# Editing a minibinder against a MarR-type HTH protein

The target is an HTH marR-type domain-containing protein from Lactobacillales.

Target sequence: MDDIQLFRILGSISRKATTEMNGLVRDLGLDNNLFLYLLRIAENEGLNQVDLSNLLQIDKTTLSRGLKKLEILGYIEKRTGSENKKYKQLFTTIKGSEVANVVANLERDYVNSSLKELNQADKVKLAKILSNIS

Starting binder sequence: MLKVIRLKDEEAFKEAEKALKEFVKEGKLEIKYENEKNGLLILRAKKTGITFARNRYNGKLFVLIIDLENPEGYEPLEGISIEKFKKIVEEHLQ

This is the structural model for those sequences.
């Protein structure tokens, strides 16, 4: 297996995971990767849009559309920070946190199933290798 | 509308899960995902999504019902009876 094929495998694993998750969360309005945005906000309340764009490695326009959808659904709210008035801080609403709880459970189930054949030592080694190239 | 339903007690939730699965047997709901060990069940009808789940912080069960045509809004329903729960579900299956 050459290096190009190795990178293609990494991409395939990521795309398969997001495809499965998007299907599971569609009825919550969280398909098109919106579940990722909601989870990252729930995990990192107070981040602004620029921070979140960098964390997710996606372009600002795509994120902006997704955040607007999450706001319309009532899952997130924006608050003005005292120090950075250009970009508002992102928080889950009570409704959004209820939904994020379900999505987090689904993500955990998917990950546990996907990694069930790996022992802990392999997971630690894999995490180190991937962090060196991410 | 997203309804978040908390029934009276664990026994009522067992009855609720049983009722939801009876609707599946009747062809009124489709199971989209189930993990029985984690108490997670996701169901679909034409206009409605139903999720039976356990809260990861306090361990208590709850049910989400979302109107897929009008998903905006939030209505928590606390301590409701299994009979009222069944009526709510039936209204969403029409």
């Amino acid at each position: 297996m050459d290096d190009i094929q190795l990178f293609r495998i990494l991409g395939s694993i990521s795309r398969k995971a997001t495809t499965e998750m998007n299907g599971l969360v569609r009825d919550l309005g969280l398909d098109n990767n919106l579940f990722l945005y909601l989870l990252r906000i729930a995990e990192n309340e107070g981040l602004n849009q620029v921070d979140l764009s960098n964390l997710l490695q996606i372009d600002k326009t795509t994120l902006s559309r997704g955040l607007k959808k999450l706001e319309i659904l009532g899952y997130i709210e924006k608050r003005t920070g005292s120090e950075n008035k250009k970009y508002k801080q992102l928080f889950t609403t009570i409704k959004g946190s209820e939904v994020a709880n379900v999505v987090a459970n689904l993500e955990r189930d998917y990950v546990n199933s996907s990694l069930k054949e790996l022992n802990q030592a392999d997971k630690v080694k894999l995490a180190k290798i991937l962090s060196n190239i991410s | 509308m997203l309804k978040v339903i908390r029934l009276k007690d664990e026994e009522a939730f067992k009855e609720a899960e049983k009722a939801l699965k009876e609707f599946v047997k009747e062809g009124k709901l489709e199971i989209k995902y189930e993990n029985e060990k984690n108490g997670l069940l996701i169901l679909r009808a034409k206009k409605t999504g139903i999720t039976f789940a356990r809260n990861r912080y306090n361990g208590k069960l709850f049910v989400l019902i979302i109107d897929l045509e009008n998903p905006e809004g939030y209505e928590p329903l606390e301590g409701i009876s299994i009979e009222k729960f069944k009526k709510i579900v039936e209204e969403h299956l029409q």

All structures and outcomes described here are computed predictions, not measurements.

## Tyr74→Asn

The binder edit Tyr74→Asn is predicted to be strongly deleterious. In the starting design, this strand tyrosine rests against target Ile94 and Lys95, whereas the variant cannot be placed reliably on the target. A short amide probably cannot replace the broad surface of the ring.

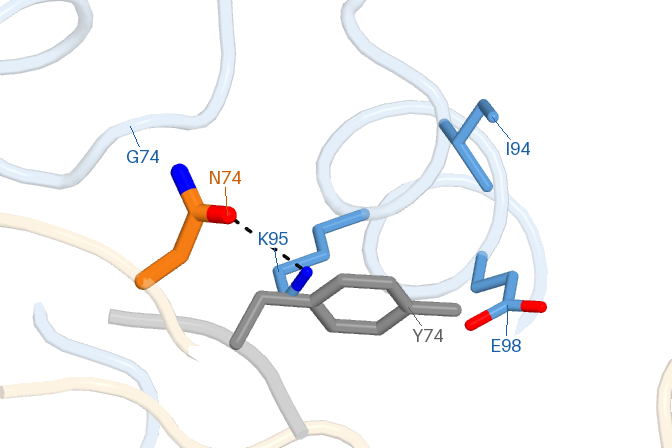
Tyr74→Asn near target Gly74, Ile94, Lys95 and Glu98, with the old side chain gray, the new one orange and target residues blue. Throughout, dashed lines are the polar contacts of just the one model drawn; some don't hold up in repeat predictions, and the text doesn't count them.

## Leu2→Val and Lys32→Met

With Leu2→Val and Lys32→Met, predicted binding is much weaker. Binder Leu2, in the first strand, lies against target Lys95, while binder Lys32 has no consistent partner. The variant's placement is uncertain. Valine may be too short to reach, but the two edits cannot be separated.

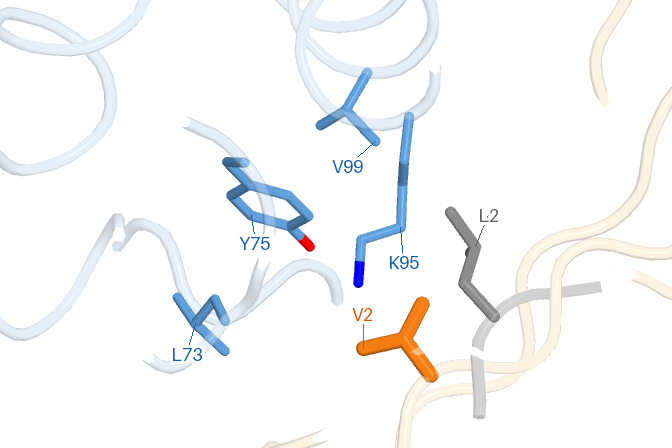
Leu2→Val beside target Leu73, Tyr75, Lys95 and Val99.

## Gly73→Gln

Gly73→Gln comes out far behind in the prediction. This binder loop glycine forms a backbone hydrogen bond with target Lys95, and without it no dependable binding arrangement emerges. Glycine allows backbone angles that other residues resist, so glutamine may distort the loop.

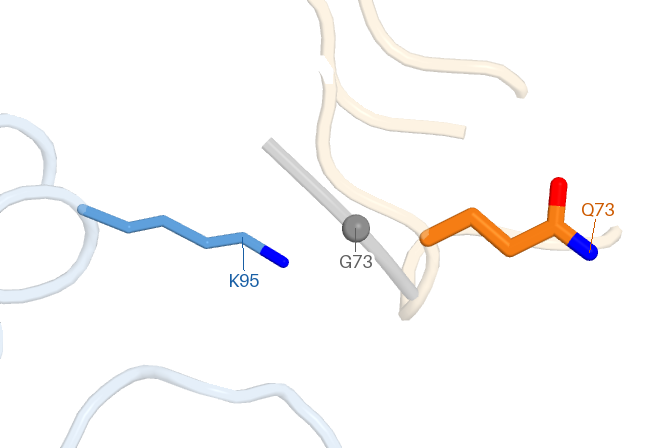
Gly73→Gln with target Lys95.

## Leu2→Glu and Asn35→Thr

Together, Leu2→Glu and Asn35→Thr are predicted to be highly deleterious. One replaces the nonpolar side chain touching target Lys95 with a charged one, and the other shortens a strand residue that hydrogen-bonds to target Asp109. The variant has no well-defined position on the target, and either change could be responsible.

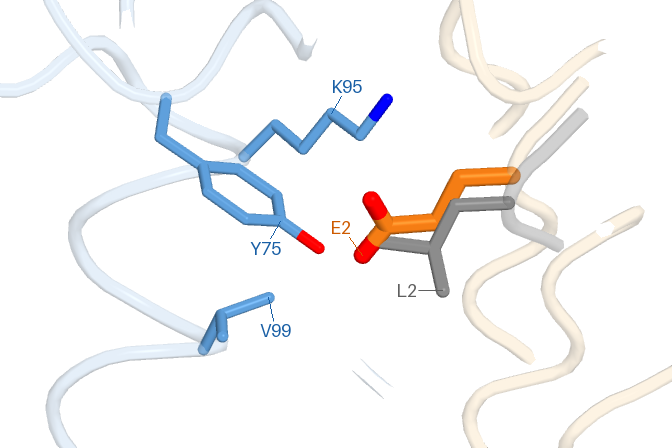
Leu2→Glu near target Tyr75, Lys95 and Val99.

## Tyr33→Asp and Leu64→Gln

Predicted binding is far weaker with Tyr33→Asp and Leu64→Gln. From the binder's second strand, Tyr33 covers target Leu24 and Leu106 and hydrogen-bonds to target Asp109. Binder Leu64, in the fifth strand, meets target Val102. The new complex is too uncertain to read, but both edits put polar groups by hydrophobic surface, and the aspartate might also repel target Asp109.

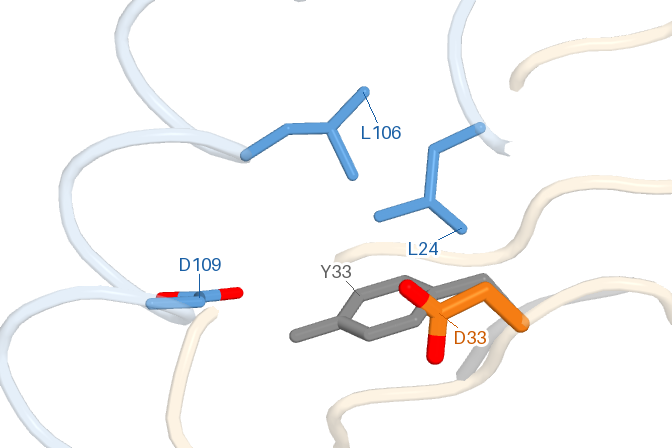
Tyr33→Asp laid onto the earlier design's pose, with target Leu24, Leu106 and Asp109.

## Ile42→Pro and Leu68→His

The variant with Ile42→Pro and Leu68→His falls well behind in the prediction. Originally, binder Ile42 touches target Leu106 from the third strand, and the loop residue Leu68 touches target Asp27. No trustworthy placement remains. Proline lacks a backbone NH and may disrupt the sheet, although the histidine could also contribute.

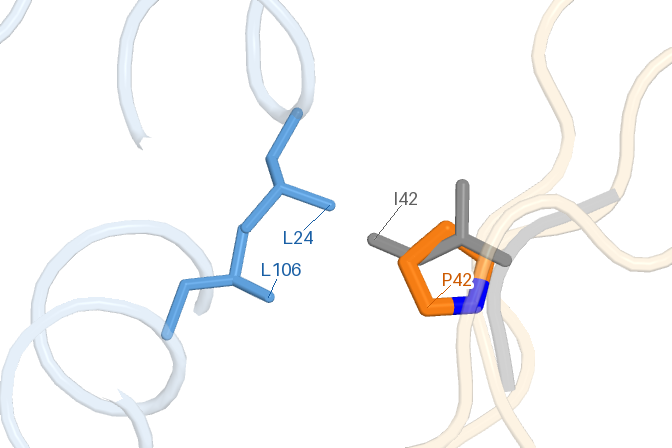
Ile42→Pro laid onto the earlier design's pose, with target Leu24 and Leu106.

## Leu40→Ile and Phe62→Glu

Leu40→Ile with Phe62→Glu is predicted to be strongly beneficial, and both edits are carried forward. Binder position 40, in the third strand, keeps its contact with target Leu106 and trades target Asn105 for Asp109. Position 62, in the fifth strand, gives up target Val102 and places a negative charge near target Glu98, which alone looks unfavorable.

Elsewhere, binder Asn55 gains a hydrogen bond to the backbone of target Asn101, and binder Ile42 reaches target Leu24, while binder Tyr33 loses target Leu106. Isoleucine suits strands and the interface may settle better, but the contacts do not clearly explain so large a gain or credit either edit.

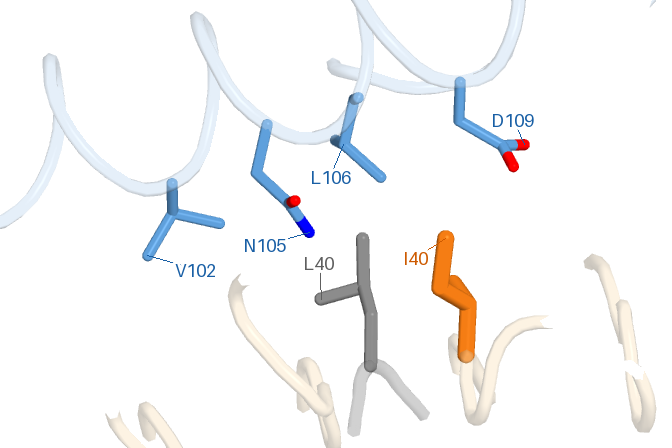
Leu40→Ile among target Val102, Asn105, Leu106 and Asp109.

## Arg6→Asn and Ile42→Asn

Against the new best design so far, Arg6→Asn with Ile42→Asn gives much weaker predicted binding. Binder position 6, in the first strand, loses its salt bridge to target Glu98. Position 42 exchanges nonpolar contact with target Leu24 and Leu106 for a hydrogen bond to the Leu24 backbone, which probably does not repay these losses.

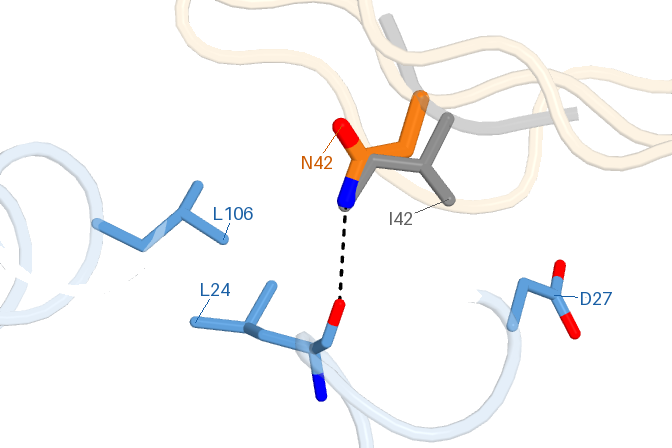
Ile42→Asn beside target Leu24, Asp27 and Leu106.

## Leu2→Phe and Tyr33→Arg

The pair Leu2→Phe and Tyr33→Arg is predicted to be deleterious. The phenylalanine keeps target Lys95 and adds target Leu28 and Val99. The arginine stays against target Leu24 and forms a salt bridge with target Glu20, but the hydrogen bond to target Asp109 disappears, as does binder Leu64's contact with target Val99. The new contacts seem not to offset the lost ones.

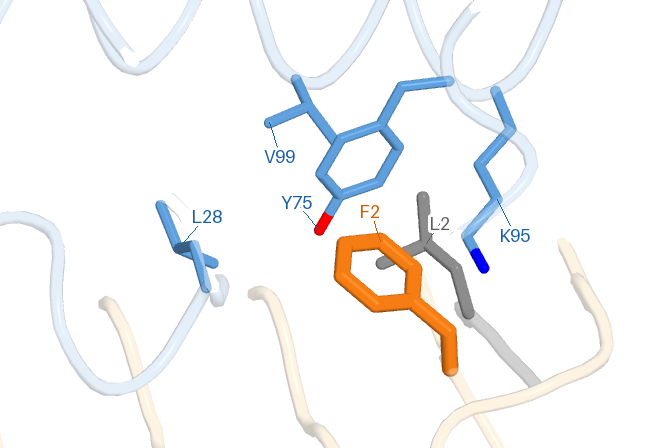
Leu2→Phe among target Leu28, Tyr75, Lys95 and Val99.

## Glu72→Pro

Glu72→Pro comes out ahead in the prediction and is kept. This binder loop glutamate only grazes target Lys95, and the proline has no lasting partner. Other contacts shift both ways: binder Tyr33 regains target Leu106, for example, while binder Ile42 loses target Leu24. The benefit may be indirect, with proline stiffening the loop that meets target Lys95.

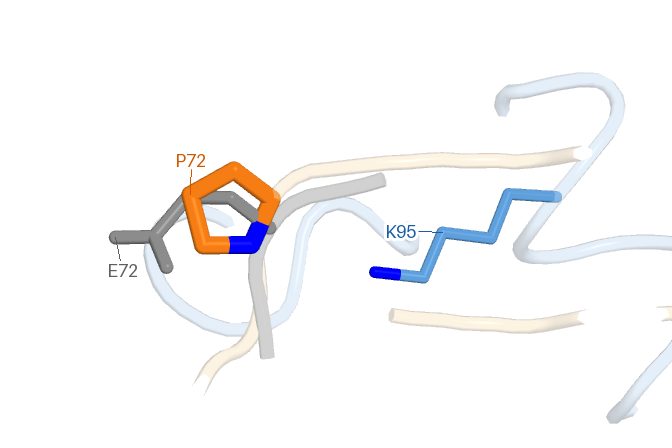
Glu72→Pro near target Lys95.

## Tyr33→His and Arg54→Leu

Predicted binding is stronger with Tyr33→His and Arg54→Leu, and this variant becomes the best design so far. Like tyrosine, histidine offers a ring to target Leu24 and Leu106 and a hydrogen bond to target Asp109. Binder position 54, in the fourth strand, has no regular target contact before or after.

New backbone hydrogen bonds link binder Asn38 to target Asn105 and Arg108, and binder Tyr57 to target Asn101, although some side-chain packing is lost. The binder may sit more snugly along this helix, but neither edit is tested alone.

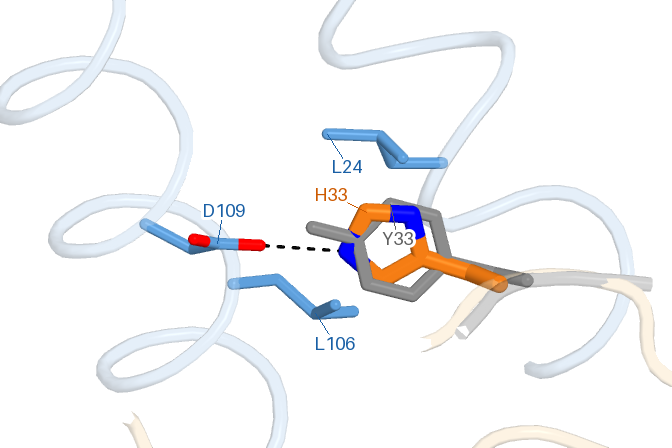
Tyr33→His with target Leu24, Leu106 and Asp109.

## Val4→Ile and Ile42→Val

Val4→Ile with Ile42→Val is predicted to be neutral and is not kept. Binder position 4, in the first strand, touches target Glu98 either way. Position 42 now only skims the target, and valine still brushes target Asp27 and Leu106. Both swaps preserve branched, nonpolar side chains, which may explain the tolerance.

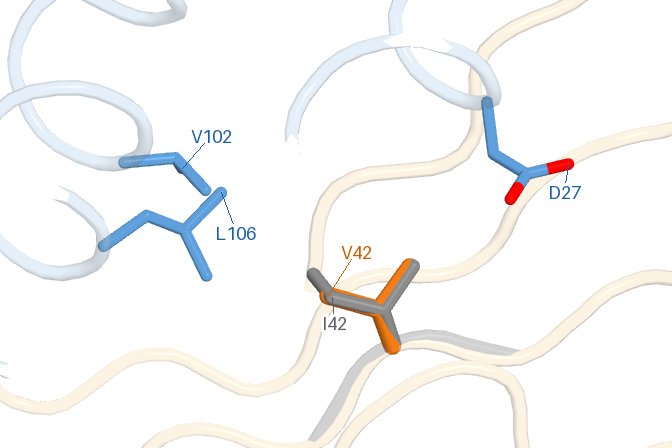
Ile42→Val near target Asp27, Val102 and Leu106.

## Ala53→Leu

With Ala53→Leu, predicted binding is weaker. This residue in the binder's fourth strand sits against target Val102, and leucine additionally reaches target Leu28. Despite some gains elsewhere, binder His33 loses target Leu106, binder Lys32 loses target Asp27, and binder Asn38 loses its backbone hydrogen bond to target Arg108. The extra bulk probably shifts the sheet out of its fit.

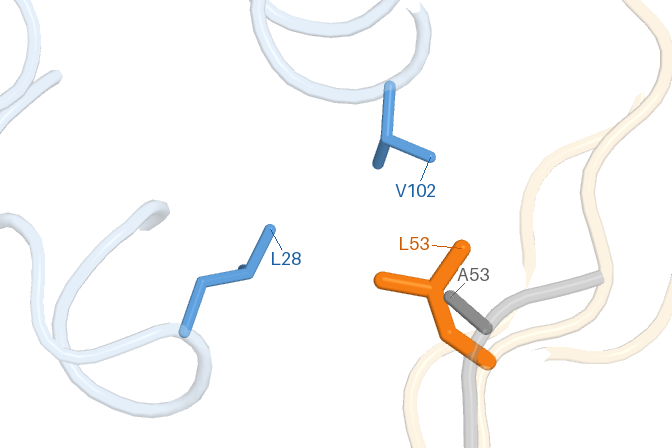
Ala53→Leu beside target Leu28 and Val102.

## Leu2→Phe

On its own, Leu2→Phe is predicted to be neutral, so leucine stays. The ring retains target Lys95 and Val99 and adds target Glu98, while binder Glu62 loses a hydrogen bond to target Asn101. This result points to Tyr33→Arg as the likelier liability in the earlier pair, though the surrounding design has since changed.

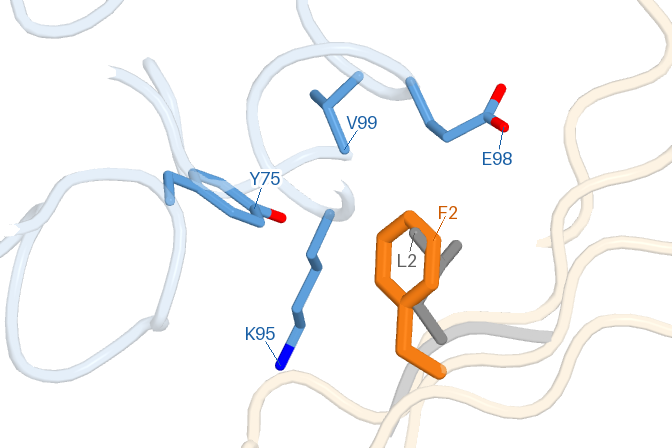
Leu2→Phe among target Tyr75, Lys95, Glu98 and Val99.

## Ala53→Glu and Asn55→Val

Ala53→Glu with Asn55→Val lands far behind in the prediction. Both original residues contact target Val102 from the binder's fourth strand, and Asn55 also hydrogen-bonds to target Asn105. Their replacements make only glancing contact. Glutamate brings bulk and charge to a hydrophobic spot, and valine's side chain cannot hydrogen-bond, so both plausibly contribute.

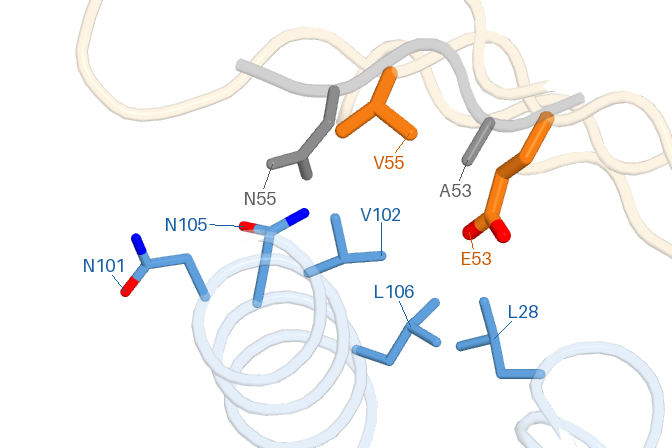
Asn55→Val and Ala53→Glu with target Leu28, Asn101, Val102, Asn105 and Leu106.

## Tyr57→Phe

Tyr57→Phe leaves predicted binding essentially unchanged and is not adopted. At this position in the binder's fourth strand, either ring lies along target Asn101, Ala104, Asn105 and Arg108, and the backbone hydrogen bond to Asn101 persists. The hydroxyl appears dispensable.

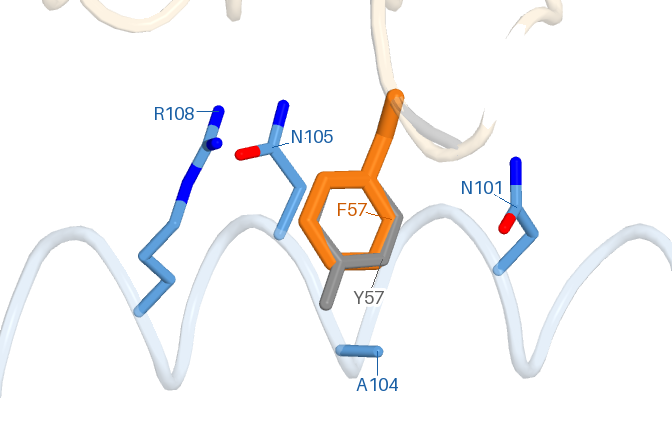
Tyr57→Phe along target Asn101, Ala104, Asn105 and Arg108.

## Leu68→Met and Tyr74→Ala

The combination of Leu68→Met and Tyr74→Ala is predicted to be strongly deleterious. Methionine keeps target Gly29 but loses target Leu28. Binder Tyr74 spans target Ile94, Lys95 and Glu98 and hydrogen-bonds to Glu98, whereas alanine scarcely reaches Lys95. Binder Pro71 also loses its backbone hydrogen bond to that lysine. Given the result for Tyr74→Asn, losing the ring is a likely cause, though methionine may share the blame.

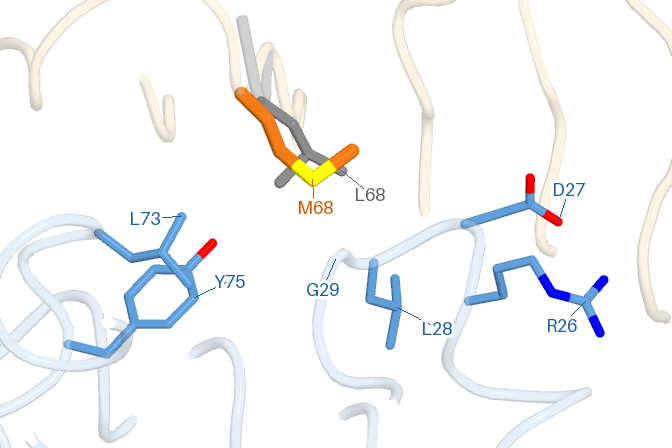
Leu68→Met near target Arg26, Asp27, Leu28, Gly29, Leu73 and Tyr75.

## The final design

The best design overall carries Tyr33→His, Leu40→Ile, Arg54→Leu, Phe62→Glu and Glu72→Pro. It comes out far ahead of the start in the prediction, with a confidently modelled interface.

Final binder sequence: MLKVIRLKDEEAFKEAEKALKEFVKEGKLEIKHENEKNGILILRAKKTGITFALNRYNGKLEVLIIDLENPPGYEPLEGISIEKFKKIVEEHLQ

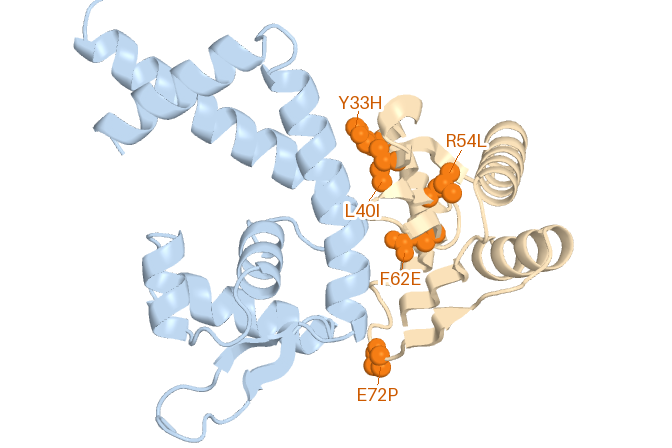
The final complex, with the target pale blue, the binder pale orange and side chains that differ from the start shown as orange spheres.

## What this target wants from a binder

The predictions favor a sheet laid along the target helix from Ile94 to Asp109. Near target Lys95, they favor binder Tyr74, leucine or phenylalanine at position 2, and a loop with Pro72 and Gly73. Target Glu98 forms salt bridges with binder Arg6 and Lys60, which may help accommodate binder Glu62.

Over target Val99, Val102 and Leu106, the preferred binder residues are nonpolar: a small Ala53, plus Ile40, Leu64 and isoleucine or valine at position 42. Binder Leu68 covers target Leu28 nearby. At binder position 33, the favored side chain is a ring that shields the target's leucines and hydrogen-bonds to its Asp109, alongside binder Asn35 and Asn38. Binder Asn55 and an aromatic residue at 57 engage the surface around target Asn105.

The clearest changes to avoid are Tyr74→Asn, Gly73→Gln and Ala53→Leu, each deleterious alone in the prediction. Paired edits also argue, less directly, against charge at binder positions 33 and 53, polar residues at 42 and 64, proline at 42, and removing Arg6.